Target, the mobilization protein of Caballeronia mineralivorans: MSSDSEMRQRSESVRLRLTPEEYAMIGKRAEECGMTVSAFLRATALGRRTRHITTSRIIDTLVRLGNEQRRIVGLIKHLRGEDLLTASERGVLLHQIEVAQQAVIGAIGRIDHAGEGN

Starting design, a 76-residue minibinder: SKKELYKLIEQFLKDMEKNNKELKKIIKEKIKKIKDDDDDDDDDDDEEIIEILEEIDGTIDSEYDLIKELKDLLSQ

Structure prediction before any mutation:
């Protein structure tokens, strides 16, 4: 290591003896979260929530969907004049997108609270 | 429950697809109206408006791709 501050943030280690069943179960849970065993154990021991990799992908995709919705809102607001969109058309479309944005935020929050087994 | 949450997300996606279809229809009709006008004299404003409308149209397509990805993930 050429520099302690850049290469090794975690200087301490512990050894853990496990039964074959414990080893298999811990390894499976780490794999389901997309983590190494050491990262999984450290995260859970520090009280951090872990997520199944499919759940993480759902959240990531919901976040990206919300980003696209915000982009559409900005583009609609950039359009000028009622000759392109009537005030009624603009209000309905922006309201529908706002409802969808709130649903995305709500879904992400529910997924986080419904997380694994806690 | 997880099943109830997934059903709520699926209903939200159905509502969003319906809204996207209507928005996309409005966008395409506006683009066609601007292009069907036969005045070539003052195209700078028209071209900028068409670019914004086409960007909205492309962003709706990106939403459809994400909706498809979500549906696949929810079915796992």

The target site is mostly helical. A nonpolar track runs from Ile58 through Leu65 and Ile72 to Leu79, bordered by Arg57, Arg64, Glu68 and Arg71. The binder's second helix follows this track, while its first mainly covers the target surface from Leu93 to Ile111. All effects on binding are estimated from modeled structures and have not been tested experimentally. Each mutant is made from the current lead, initially the starting design, and compared with it.

## Positions 19 and 23

The predicted consequence of Asn19Ala with Leu23Tyr is weakened binding. In the first helix, alanine gives up most of asparagine's contact with target Gln96. Tyrosine keeps target Leu93, reaches Gln96 and Ile97, and hydrogen-bonds to the Ile97 backbone. These additions may not repay the shortened side chain or the cost of accommodating a ring.

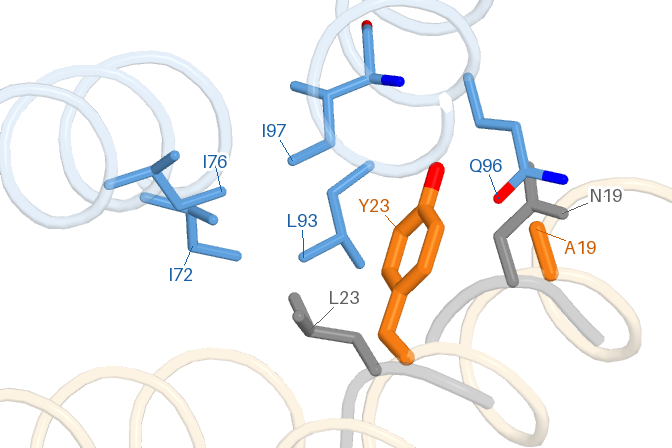
Leu23Tyr and Asn19Ala near target Leu93, Gln96 and Ile97, with old side chains gray, new ones orange and target residues blue. Throughout, dashed lines are the polar contacts of just the one model drawn; the text goes by what most predictions agree on, which may be fewer bonds.

## Positions 63 and 73

The Glu63Asp/Leu73Val mutant shows a large loss in predicted affinity. In the lead's second helix, Glu63 lies against target Leu65, Glu68 and Ile72, and Leu73 against target Arg57 and Ile58. Shorter side chains may miss these partners, but the mutant cannot be placed reliably, so its contacts are unknown.

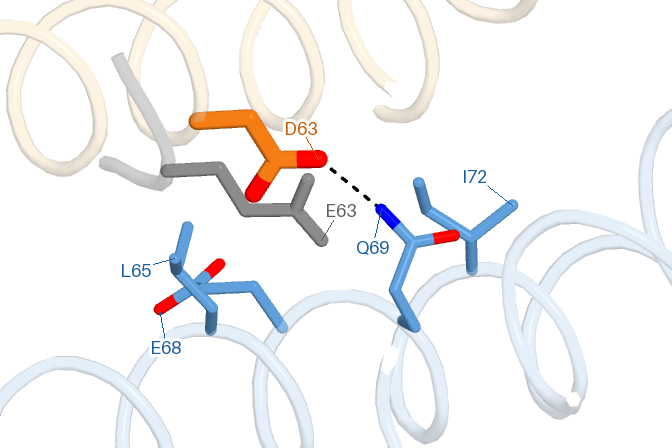
Glu63Asp with target Leu65, Glu68, Gln69 and Ile72.

## Positions 49 and 56

Following Ile49Tyr and Ile56Tyr, the target is expected to be bound less well than by the current lead. Tyr49 adds target Arg80 and Tyr56 adds target Ile72, but their second-helix neighbors Ile52, Leu53 and Thr59 lose target His78, Leu79 and Arg71, respectively. The bulky rings may hold those neighbors away.

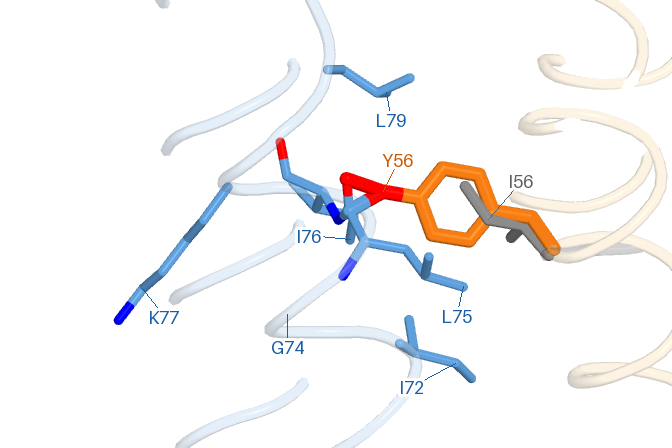
Ile56Tyr among target Ile72, Leu75, Ile76 and Leu79.

## Positions 56 and 63

In the Ile56Val/Glu63Asp mutant, modeled binding is far weaker. Valine keeps target Leu75 but loses Ile76. Aspartate hydrogen-bonds to target Gln69, yet leaves Ile72 and brings its negative charge close to target Glu68. Repulsion and thinner nonpolar contact plausibly both contribute.

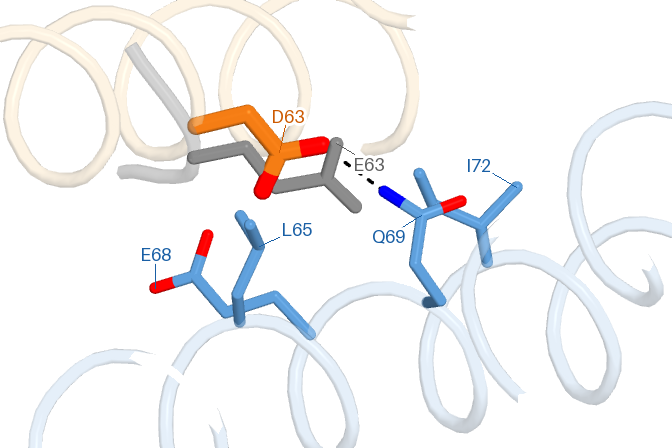
Glu63Asp beside target Leu65, Glu68, Gln69 and Ile72.

## Positions 19 and 63

Asn19Arg with Glu63Val makes little difference to predicted binding. Arginine retains the contact with target Gln96, while valine keeps only target Leu65 among glutamate's partners. Position 63 apparently can do without a charge, at least in this pairing. The lead stays unchanged.

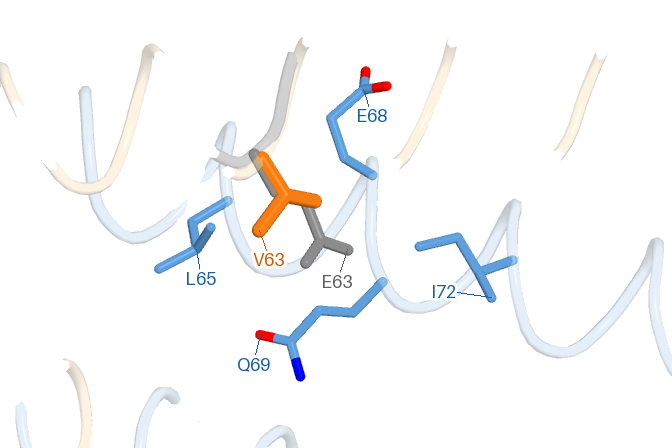
Glu63Val with target Leu65, Glu68, Gln69 and Ile72.

## Positions 16 and 69

The computed result of Met16Thr with Glu69Tyr is roughly preserved binding. Threonine loses methionine's contacts with target Leu65 and Gln69, merely grazing the latter and Ala100. Tyrosine stays against target Thr61 but gives up the hydrogen bond to it and the salt bridge to Arg64. These interactions seem dispensable, although a new contact between binder Ile56 and target Ile72 may compensate.

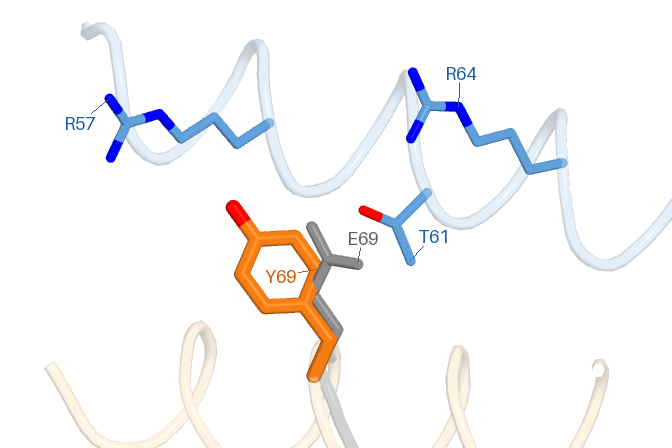
Glu69Tyr with target Arg57, Thr61 and Arg64.

## Positions 13 and 76

Against the target, Leu13Lys with Gln76Tyr suffers a large drop in predicted affinity. The original residues only brush target Leu65 and Thr54, respectively, and neither replacement makes a lasting contact. However, binder Leu5, Tyr6 and Ile9 lose target Arg110, Ile58 and Ala107. A charge at position 13 may unsettle the first helix, though the terminal tyrosine could share responsibility.

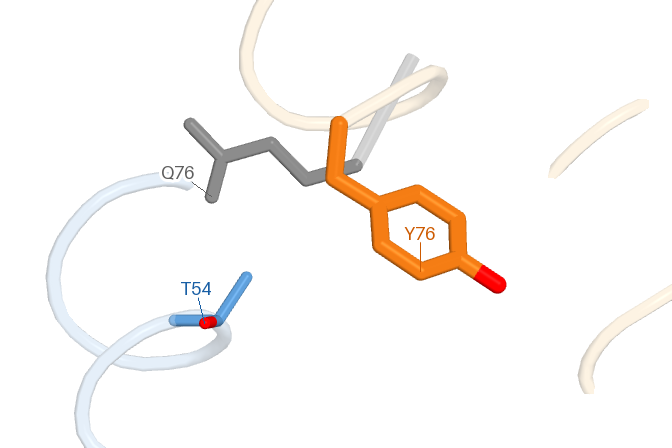
Gln76Tyr near target Thr54.

## Positions 55 and 69

After Glu55Thr and Glu69Asp, the target is predicted to be held about as well as before. The salt bridges to target Arg71 and Arg64 disappear; threonine still meets target Leu75, and aspartate scarcely reaches Thr61. Such ion pairs may earn little because water competes for the charges.

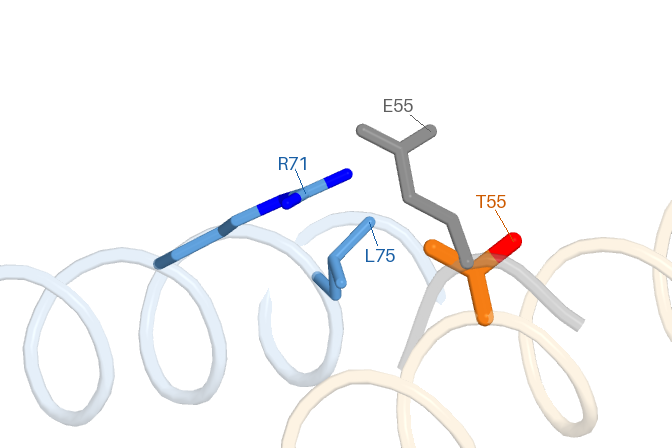
Glu55Thr with target Arg71 and Leu75.

## Positions 63 and 73 revisited

With Glu63Asp and Leu73Arg, the computed association is much weaker than in the current lead. No dependable bound structure emerges, so contacts cannot explain the result. Arginine might be repelled by target Arg57, which leucine touched, but the recurrence of Glu63Asp in large losses also casts suspicion on aspartate.

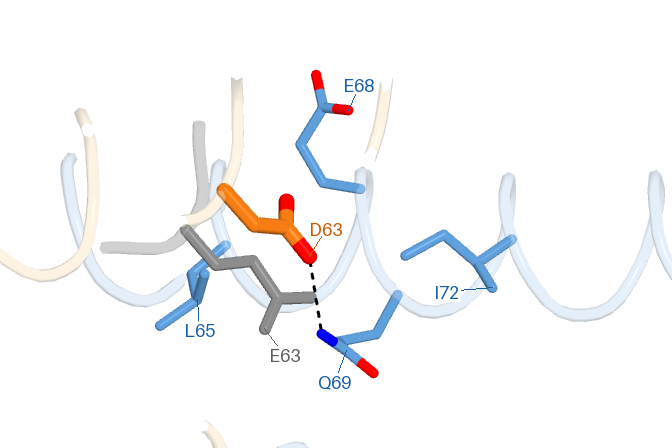
Glu63Asp near target Leu65, Glu68, Gln69 and Ile72.

## Positions 8 and 49

Leu8Ser with Ile49Thr gives a better predicted binder. In the first helix, Leu8 only skims target Arg110, whereas serine hydrogen-bonds to it. Threonine, branched like isoleucine, preserves the contact with target loop residue Leu84. The hydrogen bond is a plausible source of the gain, but neither substitution is isolated. Both are carried forward in the new lead.

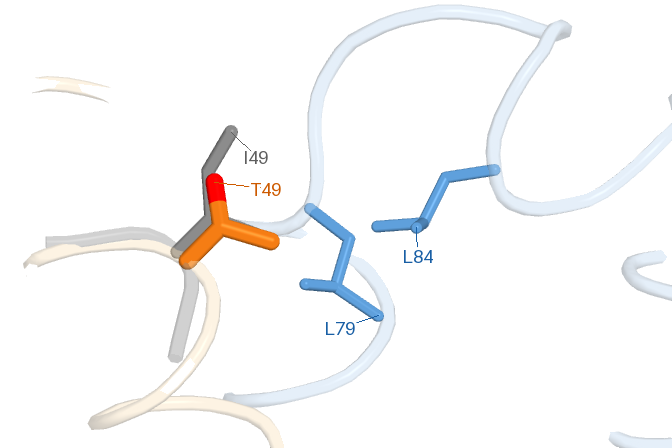
Ile49Thr with target Leu79 and Leu84.

## Positions 16 and 59

The predicted effect of Met16Ile with Thr59Ser is strengthened binding. Isoleucine retains target Ala100 while releasing Leu65 and Gln69. Where threonine rested against target Glu68, Arg71 and Ile72, serine hydrogen-bonds to the charged pair and still touches Ile72. A small hydroxyl group, able to donate and accept, seems well suited here.

Binder Glu63 also gains a hydrogen bond to the target Gln69 backbone, while binder Glu69 loses its salt bridge to target Arg64. Both substitutions join the lead, their separate contributions unresolved.

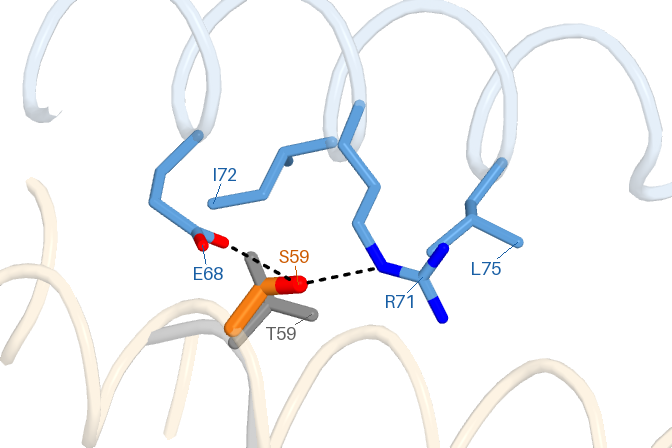
Thr59Ser with target Glu68, Arg71, Ile72 and Leu75.

## Positions 63 and 66

The Glu63Ala/Leu66Asn mutant loses computed affinity. Alanine forfeits the hydrogen bond to target Gln69 and most contact with Leu65 and Glu68. Asparagine keeps leucine's target partners, Thr61, Arg64 and Leu65, but a polar amide probably matches their nonpolar portions less well. New contacts elsewhere, including a hydrogen bond from binder Asn20 to target Gln69, apparently fall short of compensating.

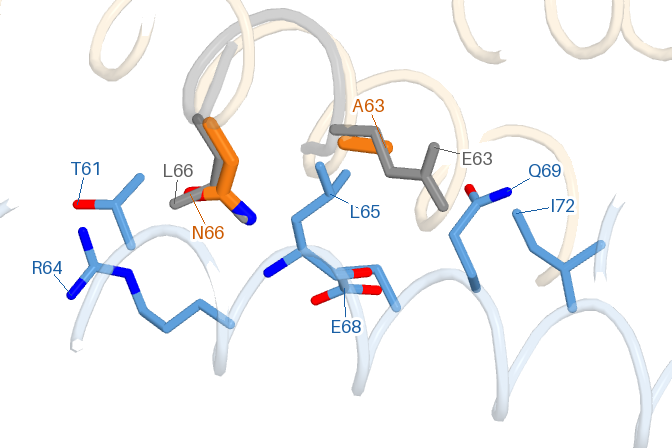
Leu66Asn and Glu63Ala with target Thr61, Arg64, Leu65, Glu68 and Gln69.

## Positions 10 and 38

Following Glu10Ile and Asp38Ala, the target is expected to be bound about as well as by the current lead. Neither position, one in the first helix and one in the connecting loop, steadily touches the target before or after. Elsewhere, nonpolar contacts form and binder Gln76 loses a hydrogen bond to target Thr54, with no evident net effect.

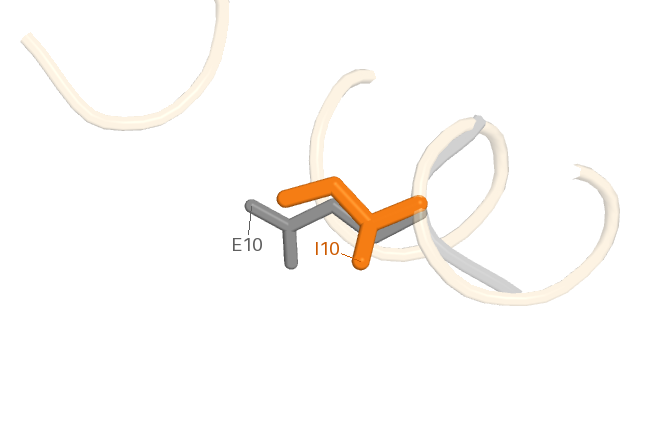
Glu10Ile, with no target residue near enough to be drawn.

## Positions 30 and 66

In the Lys30Arg/Leu66Asn mutant, the modeled hold on the target is weaker. Lysine lies against target Leu84 and hydrogen-bonds to its backbone; arginine bonds to the Asp83 backbone instead, and binder Thr49 likewise moves from target Leu84 to Asp83. Asparagine loses target Thr61. Either the shift along the loop or the loss of leucine could be responsible.

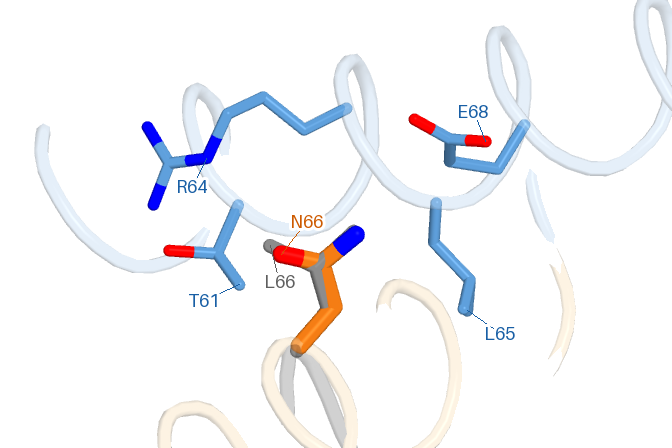
Leu66Asn with target Thr61, Arg64, Leu65 and Glu68.

## Positions 55 and 60

Glu55Gln with Ile60Val brings essentially no change in predicted binding. Glutamine replaces the salt bridge to target Arg71 with a hydrogen bond and stays against Leu75, again suggesting that this charge is optional. Valine, like isoleucine, only grazes target Ile72. Neither substitution is kept.

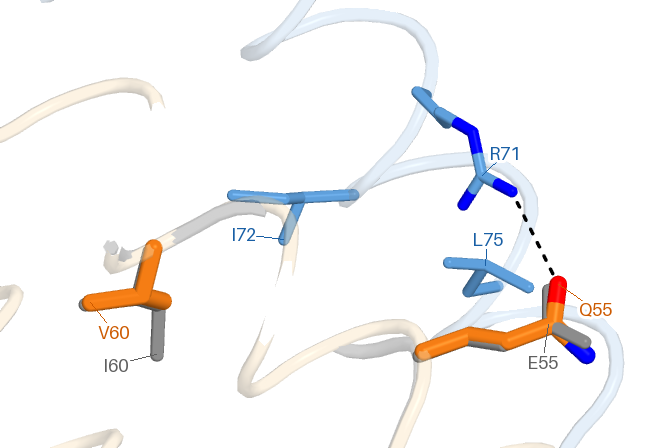
Glu55Gln and Ile60Val with target Arg71, Ile72 and Leu75.

## Positions 7 and 69

The expected consequence of Lys7Glu with Glu69Lys is preserved binding. Position 7 has no persistent target partner in either form. Lys69 keeps target Thr61 but loses the salt bridge that glutamate makes with target Arg57 in this lead. Even charge reversal appears tolerated here.

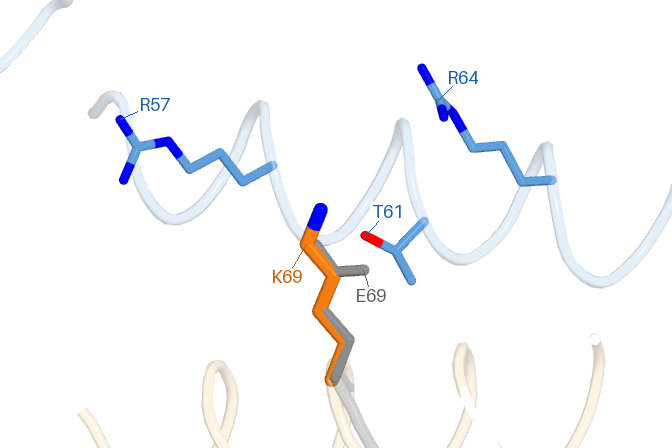
Glu69Lys with target Arg57, Thr61 and Arg64.

## Positions 12 and 56

Modeled against the target, Phe12Tyr with Ile56Ser shows a large loss in affinity. Phenylalanine sits among target Leu62, Ala103, Val104 and Ala107; tyrosine retains only the alanines, perhaps because its hydroxyl suits this nonpolar patch poorly. Serine loses target Ile76 and hardly reaches Leu75. Both substitutions erode hydrophobic contact, so either could dominate.

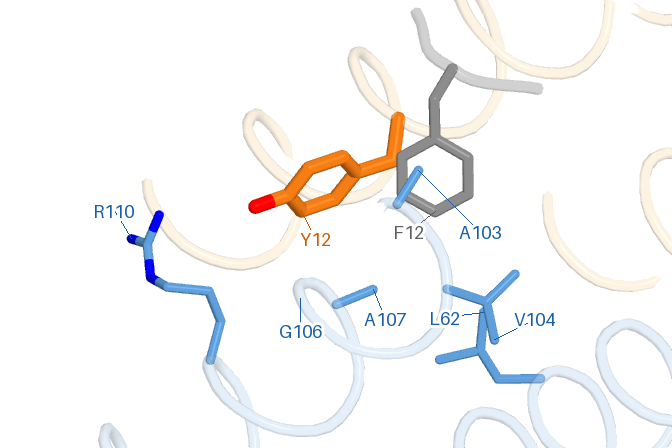
Phe12Tyr among target Leu62, Ala103, Val104 and Ala107.

## Positions 55 and 63

After Glu55Gln and Glu63Ala, the target is predicted to be bound less well. Glutamine again hydrogen-bonds to target Arg71, while alanine again loses the bond to the target Gln69 backbone and most contact with Leu65 and Glu68. Since Glu55Gln is tolerated alongside Ile60Val, alanine is the likelier cause.

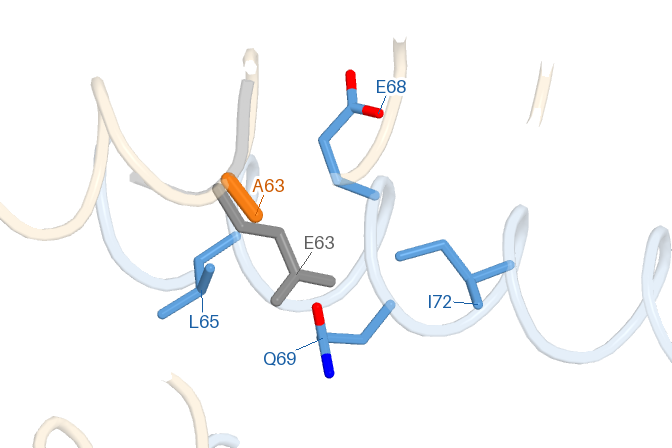
Glu63Ala with target Leu65, Glu68, Gln69 and Ile72.

## The resulting design

The best design carries Leu8Ser, Met16Ile, Ile49Thr and Thr59Ser, and is predicted to bind far better than the starting design.

Its sequence: SKKELYKSIEQFLKDIEKNNKELKKIIKEKIKKIKDDDDDDDDDDDEETIEILEEIDGSIDSEYDLIKELKDLLSQ

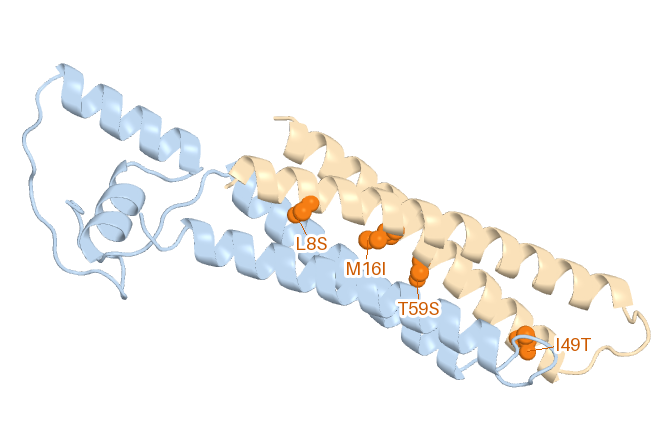
The final complex, with the target pale blue, the binder pale orange and the substituted side chains as orange spheres.

## What the target prefers

The predictions favor a hydrophobic face across both binder helices: phenylalanine at 12 against target Leu62 and Val104, isoleucine at 56 against target Leu75 and Ile76, and leucines at 66 and 73 along the target helix from Thr54 to Leu65. Binder Leu5, Ile52 and Leu70 extend this face but were never varied. Because substitutions come in pairs, each individual preference is an inference.

Small hydroxyl side chains are favored at binder position 8, near target Arg110, and at 59, between target Glu68 and Arg71. They are accompanied by isoleucine at 16 and threonine at 49, the latter joining binder Lys30 on target Leu84. Position 63 suits glutamate, and valine is tolerated in the starting design, suggesting a need to cover target Leu65 without crowding a negative charge against Glu68. Salt bridges from binder positions 55 and 69 appear optional.

The predictions argue against aspartate or alanine at 63, asparagine at 66, and either shrinking or enlarging Ile56. More tentatively, they disfavor tyrosine at 12, 23, 49 or 76, lysine at 13, alanine at 19 and arginine at 30.